Researcher: The target is a collagen-like protein from Pontibacter, possibly just one domain of it: MVLAIALGHTACEGDEGPPGPAGAAGAQGPAGPAGPQGQPGESGAARVLDFSVDFEADTAGNYSTGINFAETENFDLTILDSDVVLVYALAGAIDDPEDPESSLLFWSPLPQTYNLEGGGTATYNYAYSRLFLFLFLQSGANLADFPALTDDQVFRLVVVPGDLLNGRKANPTVDLNNYEEVIKYYNIDDSVVRKIQVK

The starting binder is a nanobody, numbered sequentially along its chain: EVQLVESGGGLVQAGGSLRLSCAASGSISSALRMGWYRQAPGKQRVVVASIYFDGYIYYSNSVKGRFTISRDNAKNTVYLQMNSLKPEDTAVYYCWLRTKSLVDYWGQGTQVTVSS

Co-folded model of the target and the binder:
């Protein structure tokens, strides 16, 4: 049985009313760099990228995959130690009520746990540094039985430069677990997000 | 609720071509992803190719450049054109569909046998 995801996130209700600049709303917002200048690799703006991976079992049956940023073709992002890397899984979609030929996507932050057909769970999680992103799929079940969870899995990466986080030190109220707050607060244009296949 | 029926499998010589079809009982325009998996004798079922609602296409490394996935929303059908077939492509091929609610449906499978 494929996971029928009724995502039950236990998100703390964060403070409302960021004191800040509430960027552009809606689809036509600016994309790409609007941040400060002088950083190597245009690091002054938040960036977004979709990627697909295959999780592979090690000899103990643990499923993981890794992205070496420098060696991954078409990744094309430079990540600094001061940056925050956020990874979201697709939680579902509906027909876009404003454009019925399109879809409105729902993104949930990792870690995400799914119920398995036949019992048990599987949890996606990640870890990162300036050089690598590792993704892990943790389960007590034999995940070889669940190829739709291990093969061709798509995630959304959001990179928030440390400069933006420091500029918001006046107790920022953005809930980084809430994808819609993140894209709104950091003025990320997610109307068209490039997607790469990590090999 | 969605039924998937594969067709087009069979026996073919190495280097040959086949085209698999998968007819869906409901509109595929509402699917999040559709695609093909295969299971060789004694092996795990693995992805071959998939196509997303926005047109993004994934191929496994073993088939990239040889196989082409496509869909026809008006016919509620997804296709897999398989060229330059190798004996290693011998498997049961399964059509697969993931709904926008992340519910998966599988076809019954169609056998492809590539003789040397």
């Amino acid at each position: 049985m494929v996971l029928a995801i009724a995502l039950g996130h236990t998100a703390c209700e964060g403070d409302e009313g960021p004191p800040g600049p509430a960027g552009a709303a809606g689809a036509q917002g600016p994309a790409g760099p609007a941040g400060p200048q002088g950083q190597p690799g245009e690091s002054g703006a938040a960036r977004v990228l979709d990627f697909s991976v295959d999780f592979e079992a090690d000899t103990a049956g643990n499923y993981s995959t890794g992205i070496n940023f420098a060696e991954t073709e078409n990744f094309d992002l430079t990540i600094l130690d001061s940056d925050v890397v956020l990874v979201y899984a697709l939680a579902g979609a509906i027909d876009d009520p404003e454009d019925p030929e399109s879809s409105l996507l729902f993104w949930s932050p990792l870690p995400q746990t799914y119920n398995l057909e036949g019992g048990g769970t599987a949890t996606y999680n990640y870890a990162y540094s300036r050089l690598f992103l590792f993704l892990f799929l943790q389960s007590g079940a034999n995940l070889a039985d669940f190829p739709a969870l291990t093969d061709d899995q798509v995630f959304r990466l959001v990179v928030v430069p440390g400069d933006l986080l420091n500029g918001r030190k006046a107790n920022p109220t953005v809930d980084l677990n809430n994808y819609e707050e993140v894209i709104k607060y950091y003025n990320i244009d997610d109307s068209v997000v490039r997607k790469i296949q990590v090999k | 609720e969605v039924q998937l029926v594969e067709s087009g499998g069979g026996l073919v010589q190495a280097g040959g071509s086949l085209r698999l079809s998968c007819a869906a009982s409901g509109s595929i325009s509402s699917a999040l992803r559709m695609g093909w998996y295969r299971q060789a004798p004694g092996k795990q079922r693995v992805v071959v190719a998939s196509i997303y609602f926005d047109g993004y296409i994934y191929y496994s490394n073993s088939v990239k450049g040889r196989f082409t996935i496509s869909r026809d929303n008006a016919k509620n059908t997804v296709y897999l054109q398989m060229n330059s077939l190798k004996p290693e492509d011998t498997a049961v091929y399964y059509c697969w569909l993931r709904t926008k609610s992340l519910v998966d449906y599988w076809g019954q499978g169609t056998q492809v046998t590539v003789s040397s």

Where does it sit?

Modeller: It covers the target's strand residues Leu90 to Asp95, Ser103 and Leu105, the helical patch around Pro147 and Ala148, the acidic Asp151 and Asp152, and Lys195 and Gln197 near the end of the chain. All three CDRs and some framework residues take part. Every structure and outcome here is computed from models of the complex, not measured.

Researcher: True or false: the first step, p.Val103Leu in CDR3, strengthens predicted binding.

Modeller: False; predicted binding is essentially unchanged. The pose shifts, but neither side chain keeps a lasting contact with the target, so the extra carbon seems to have nothing to work on. The starting design remains the running best.

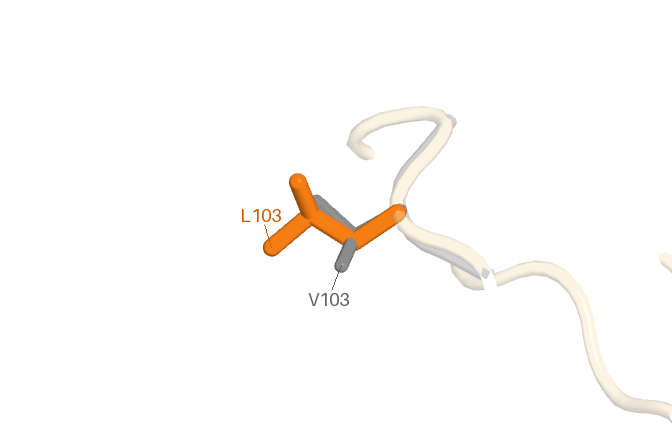
The p.Val103Leu site has no target residue near enough to draw; close-ups show old side chains in gray, new ones in orange and target residues in blue. The close-ups each come from a single predicted structure, whose polar contacts are dashed; the text counts only contacts that most of the models share.

Researcher: Any predicted binding penalty from p.Leu32Lys in CDR1?

Modeller: Yes, a large one. The leucine rests against the target's Leu90, whereas the lysine variant has no reliable pose. Putting a charge against that hydrophobic side chain is probably costly. Leucine stays.

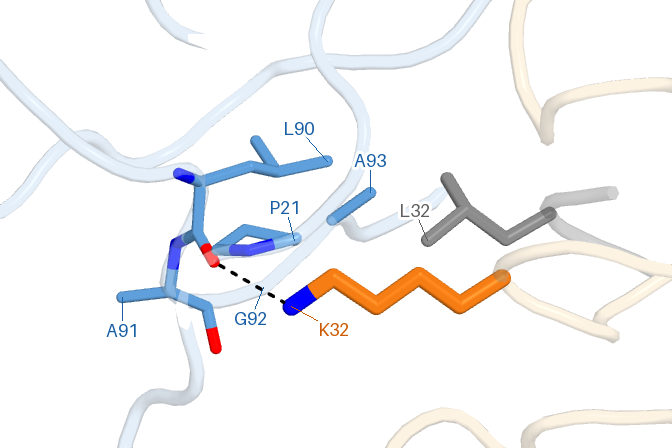
The p.Leu32Lys edit is shown near the target's Leu90, Ala91 and Gly92.

Researcher: With p.Phe53Thr in CDR2 and p.Leu102Met in CDR3, would the binder be expected to lose grip?

Modeller: No, its predicted grip tightens. Phenylalanine lay against the target's Ser103 and Leu105, while threonine only grazes Ser103. Methionine covers the target's Ala91 and Gly92, as leucine did. The pose shifts, and a flexible methionine may suit that flat patch, but the contacts don't explain the gain or say which edit earns it. Both enter the running best.

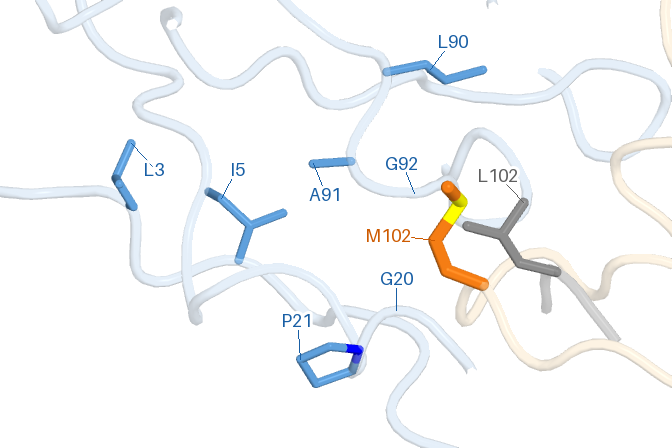
The p.Leu102Met edit is shown with the target's Leu90, Ala91 and Gly92.

Researcher: How does p.Lys100Trp in CDR3 look for binding?

Modeller: Very poor; predicted binding deteriorates sharply. The lysine forms a salt bridge with the target's Asp95, hydrogen-bonds to its Ser103, and lies along its Ala93, pairing backbone to backbone. With tryptophan, no convincing pose emerges. A bulky neutral ring cannot replace the charge pair, which may be why. The edit is dropped.

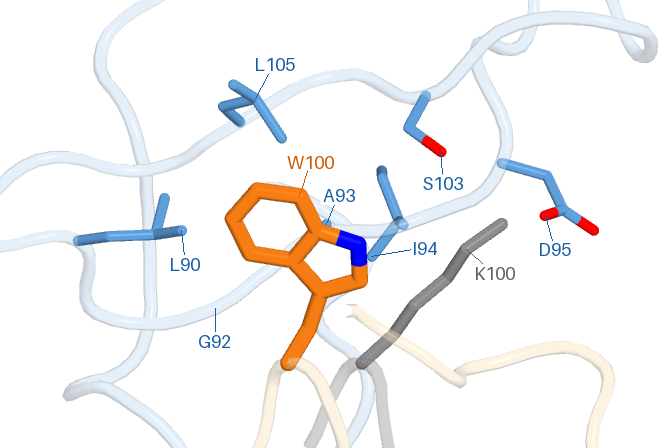
The p.Lys100Trp variant is laid onto the earlier pose, beside the target's Ala93, Asp95 and Ser103.

Researcher: After p.Tyr56Lys in CDR2, does the modelled binder attach better than before?

Modeller: No, it is predicted to attach less well. Tyrosine leans on the target's Lys195 and hydrogen-bonds to the backbone of its Gln197. Lysine keeps only the Lys195 contact, bringing like charges together. An aromatic ring is plausibly the better neighbour there, and tyrosine stays.

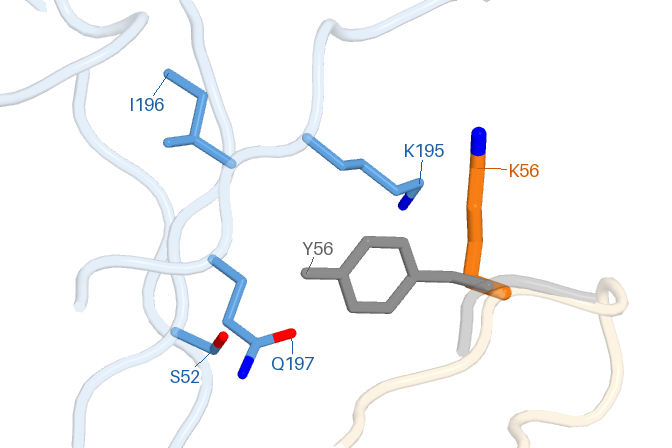
The p.Tyr56Lys edit is shown with the target's Lys195, Ile196 and Gln197.

Researcher: True or false: p.Ser101Gly with p.Met102Gly, both in CDR3, strengthens predicted binding.

Modeller: False; predicted binding gets much weaker. Position 101 has no stable contact either way, but glycine at 102 gives up the target's Ala91 and Gly92. The binder's Leu32 gains a contact with Gly92, and its Tyr52 a hydrogen bond to the target's Asp152 backbone, without compensating. Lost packing and a floppier loop could both contribute, so neither edit is kept.

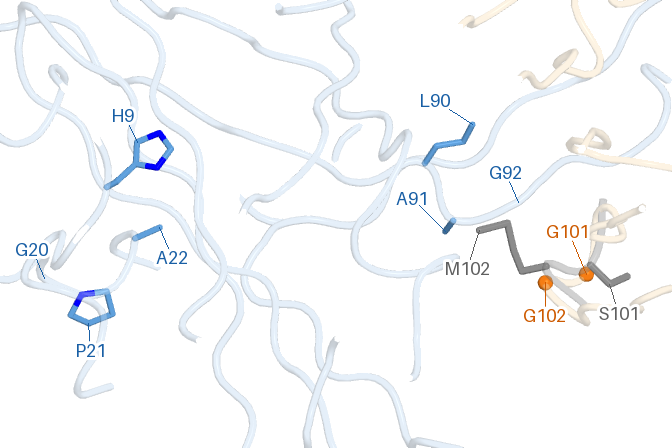
The p.Ser101Gly and p.Met102Gly edits are shown near the target's Leu90, Ala91 and Gly92.

Researcher: Any predicted penalty from p.Tyr56Gly in CDR2 with p.Asp104Ser in CDR3?

Modeller: Yes, a heavy one, and the model finds no dependable pose. Glycine removes the ring that met the target's Lys195 and Gln197, while the aspartate only brushed the target's Ala148. Given the earlier lysine result at 56, I suspect the missing tyrosine, though this pair cannot isolate it. Both are discarded.

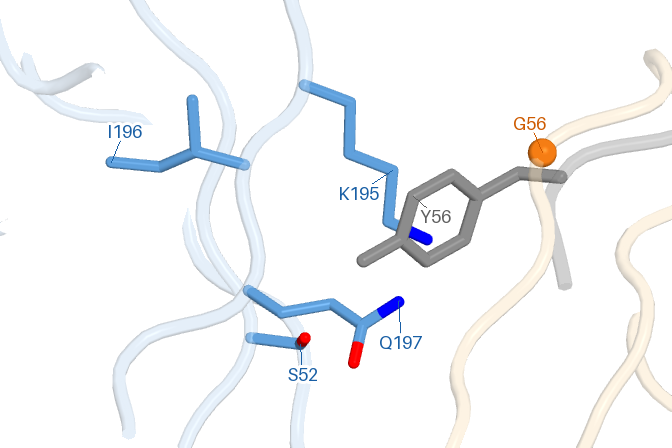
The p.Tyr56Gly edit is shown near the target's Ser52, Lys195 and Gln197.

Researcher: If a variant carried p.Ser50Arg in CDR2 and p.Tyr105Pro in CDR3, would its predicted grip loosen?

Modeller: Yes, greatly by prediction, with no trustworthy pose. The small serine hydrogen-bonds to the target's Asp152, and the tyrosine has no persistent contact. Arginine might crowd the space by Asp152 despite its complementary charge, or proline might distort the loop. Neither goes forward.

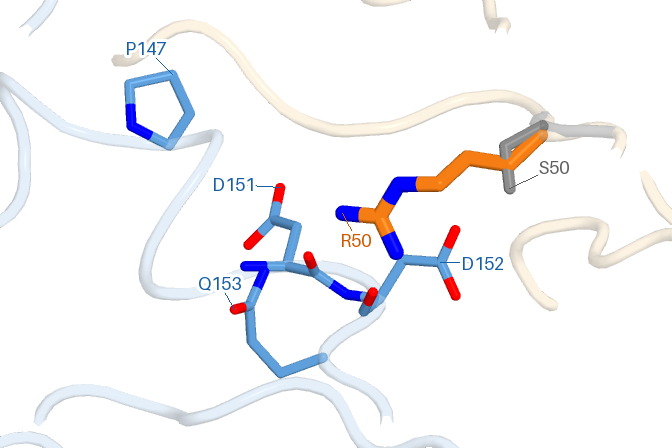
The p.Ser50Arg variant is laid onto the earlier pose, near the target's Asp151, Asp152 and Gln153.

Researcher: How does p.Tyr58Asn in CDR2 look?

Modeller: Promising: predicted binding improves. Tyrosine hydrogen-bonded to the target's Asp54 and lay against its Asp152 and Gln197. Asparagine keeps the Gln197 contact and hydrogen-bonds to the target's Ser52 and Asp152. As the pose shifts, the binder's Trp106 reaches the target's Pro147, while its Tyr56 loses the bond to the Gln197 backbone. A shorter side chain may let the surfaces settle together better. This becomes the running best.

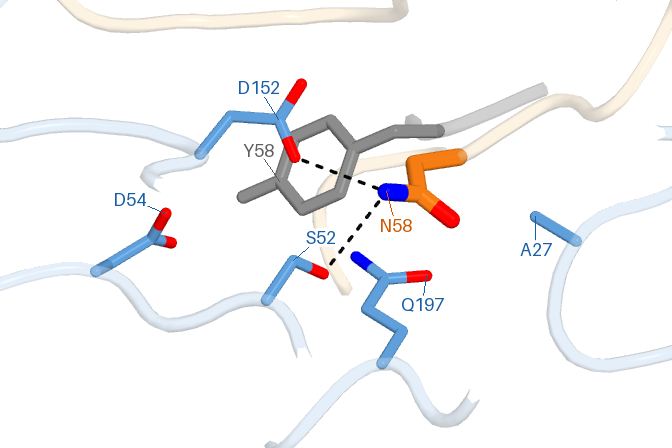
The p.Tyr58Asn edit is shown with the target's Ser52, Asp54, Asp152 and Gln197.

Researcher: Is attachment expected to improve after p.Asn58His in CDR2 with p.Trp96Leu in CDR3?

Modeller: No, it is predicted to be about as before. Histidine keeps asparagine's partners and adds the target's Val53 and Asp54, while leucine hardly reaches the target's Ala148, which tryptophan covered. In the shifted pose, the binder's Tyr56 gains hydrogen bonds to the target's Ser52 and Ile196 backbone. Gains and losses may cancel, and the running best stands.

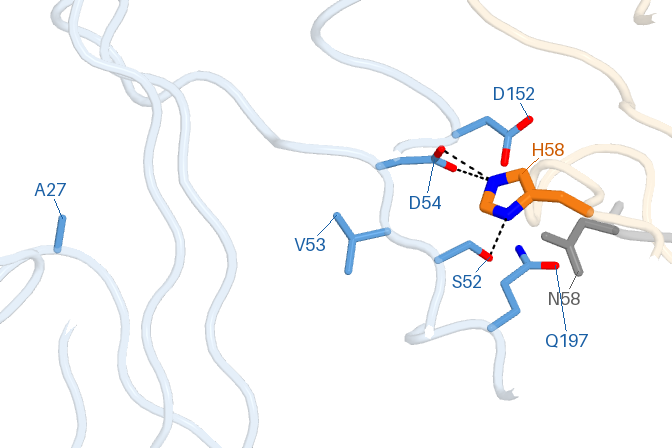
The p.Asn58His edit is shown with the target's Ser52, Val53, Asp54, Asp152 and Gln197.

Researcher: True or false: p.Tyr52Trp in CDR2 with p.Lys100Met in CDR3 strengthens predicted binding.

Modeller: False; predicted binding falls steeply. Tryptophan keeps tyrosine's contact with the target's Val154 and adds Lys195. Methionine still touches the target's Ala93, but loses the backbone pairing, the Asp95 salt bridge and the Ser103 hydrogen bond. The pose moves, shedding contacts with the target's Ala148 and Ala91. This fits a need for lysine at 100, though the larger ring may share the blame. Both are dropped.

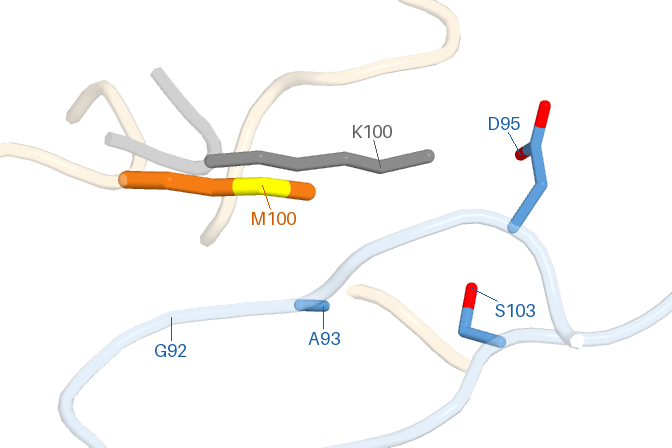
The p.Lys100Met edit is shown with the target's Ala93, Asp95 and Ser103.

Researcher: Any predicted penalty from p.Tyr52Met with p.Ile57Met, both in CDR2?

Modeller: None; the prediction is a bonus. The pose shifts, and position 52 trades tyrosine's contact with the target's Val154 for methionine's with Leu90. Position 57 has no lasting contact before or after. A pliable hydrophobic chain plausibly suits Leu90, but the edits aren't tested apart. Both join the running best.

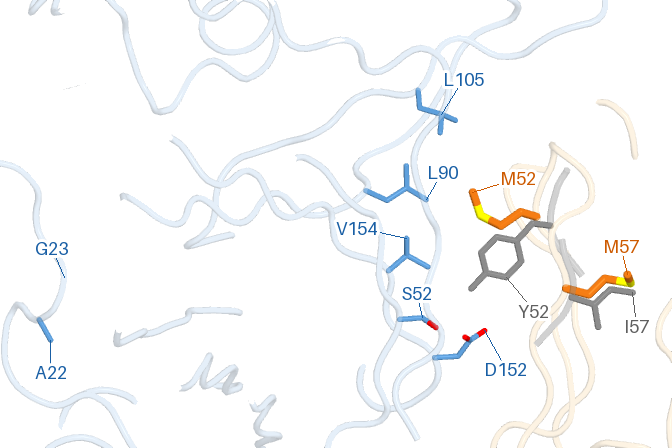
The p.Tyr52Met and p.Ile57Met edits are shown near the target's Leu90, Leu105 and Val154.

Researcher: Would p.Leu32Val in CDR1 with p.Thr53His in CDR2 be expected to loosen the grip?

Modeller: No, the predicted grip stays much the same. Valine keeps the target's Leu90 but loses Gly92. Threonine, which by now hydrogen-bonds to the target's Ser103, gives way to a histidine lying against Ser103 and Leu105. With the pose shifted, the binder's Met102 takes over from its Met52 at Leu90. That patch stays covered by hydrophobic groups, which may explain the tolerance. Neither edit is adopted.

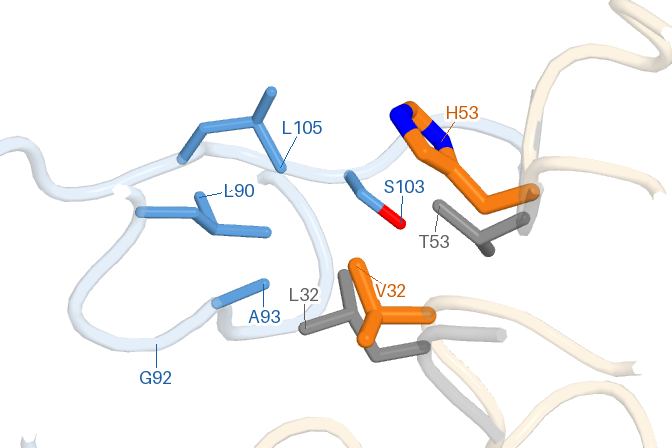
The p.Leu32Val and p.Thr53His edits are shown with the target's Leu90, Gly92, Ser103 and Leu105.

Researcher: How does p.Asn58Ala in CDR2 look?

Modeller: Unremarkable, with predicted binding about unchanged. Alanine still meets the target's Gln197 but cannot hydrogen-bond to its Ser52 or Asp152. Those bonds therefore seem to add little, and the earlier gain here probably owes more to removing tyrosine. Asparagine stays.

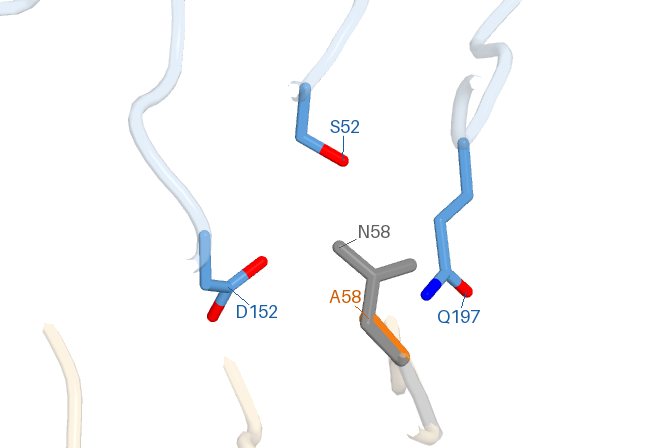
The p.Asn58Ala edit is shown with the target's Ser52, Asp152 and Gln197.

Researcher: After p.Ser50Arg with p.Tyr59Asn, both in CDR2, does the modelled binder attach better?

Modeller: No, it is predicted to attach far less well. Arginine replaces serine's hydrogen bond to the target's Asp152 with salt bridges to that residue and the target's Asp54. Position 59 loses its backbone hydrogen bond to the target's Gln197. The pose shifts, giving the binder's Tyr56 and Met57 new contacts but pulling its Tyr37 off the target's Pro147 and Ala148. Arginine may be too long to fit without displacing the binder, although it is never tested alone. The running best is unchanged.

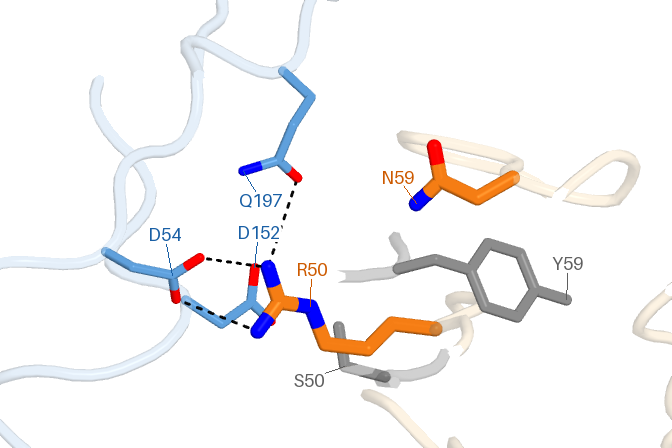
The p.Ser50Arg and p.Tyr59Asn edits are shown with the target's Asp54, Asp152 and Gln197.

Researcher: True or false: p.Asn58His in CDR2 with p.Trp96Tyr in CDR3 strengthens predicted binding.

Modeller: False; predicted binding holds about level. Histidine hydrogen-bonds to the target's Ser52 and Asp54, giving up asparagine's bond to Asp152, and tyrosine covers the target's Ala148 as tryptophan did. The shifted pose gains contacts around the target's Ser52 and Lys195 and loses others at Gly92, Ala148 and Asp152. It looks like an even exchange, and neither edit is kept.

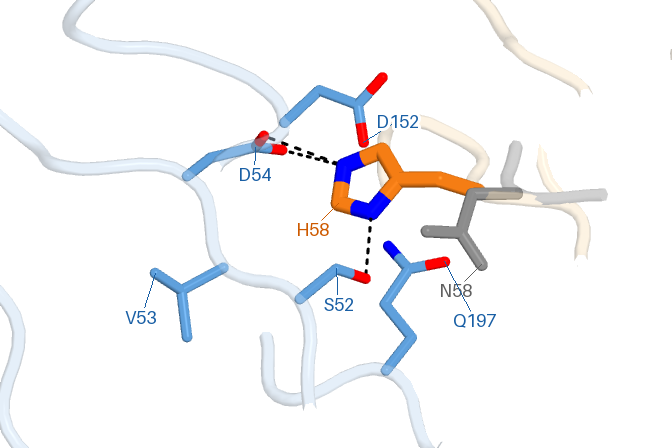
The p.Asn58His edit is shown among the target's Ser52, Val53, Asp54, Asp152 and Gln197.

Researcher: Which design is best overall?

Modeller: The one carrying p.Tyr52Met, p.Phe53Thr, p.Ile57Met, p.Tyr58Asn and p.Leu102Met. It has a confidently modelled interface and far better predicted binding than the start: EVQLVESGGGLVQAGGSLRLSCAASGSISSALRMGWYRQAPGKQRVVVASIMTDGYMNYSNSVKGRFTISRDNAKNTVYLQMNSLKPEDTAVYYCWLRTKSMVDYWGQGTQVTVSS

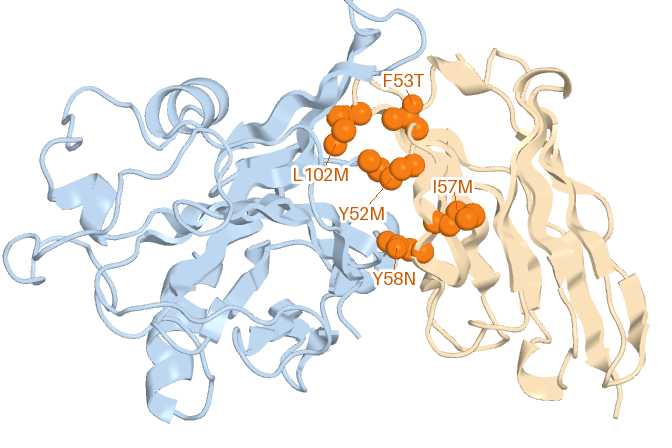
The whole final complex has the target in pale blue, the binder in pale orange and side chains that differ from the start as orange spheres.

Researcher: What does this target want from a binder?

Modeller: The predictions favor lysine at binder position 100, facing the target's Asp95, and tyrosine at 56, against its Lys195. They favor hydrophobic side chains at 32, 52 and 102 over the target's Leu90 to Gly92. At 58 they prefer something smaller than tyrosine, with hydrogen bonds apparently optional, while 53 and 96 seem tolerant.

The best model also keeps the binder's Arg33 and Ser50 on the target's Asp152, its Asp54 on Lys195, its Tyr59 backbone on Gln197, and its Tyr37 and Trp106 on Pro147 and Ala148, though none is tested singly.

The predictions argue against lysine at 32 or 56 and against losing the charge at 100. Less certainly, because these come only in paired edits, they argue against arginine at 50 and glycine at 56, 101 or 102.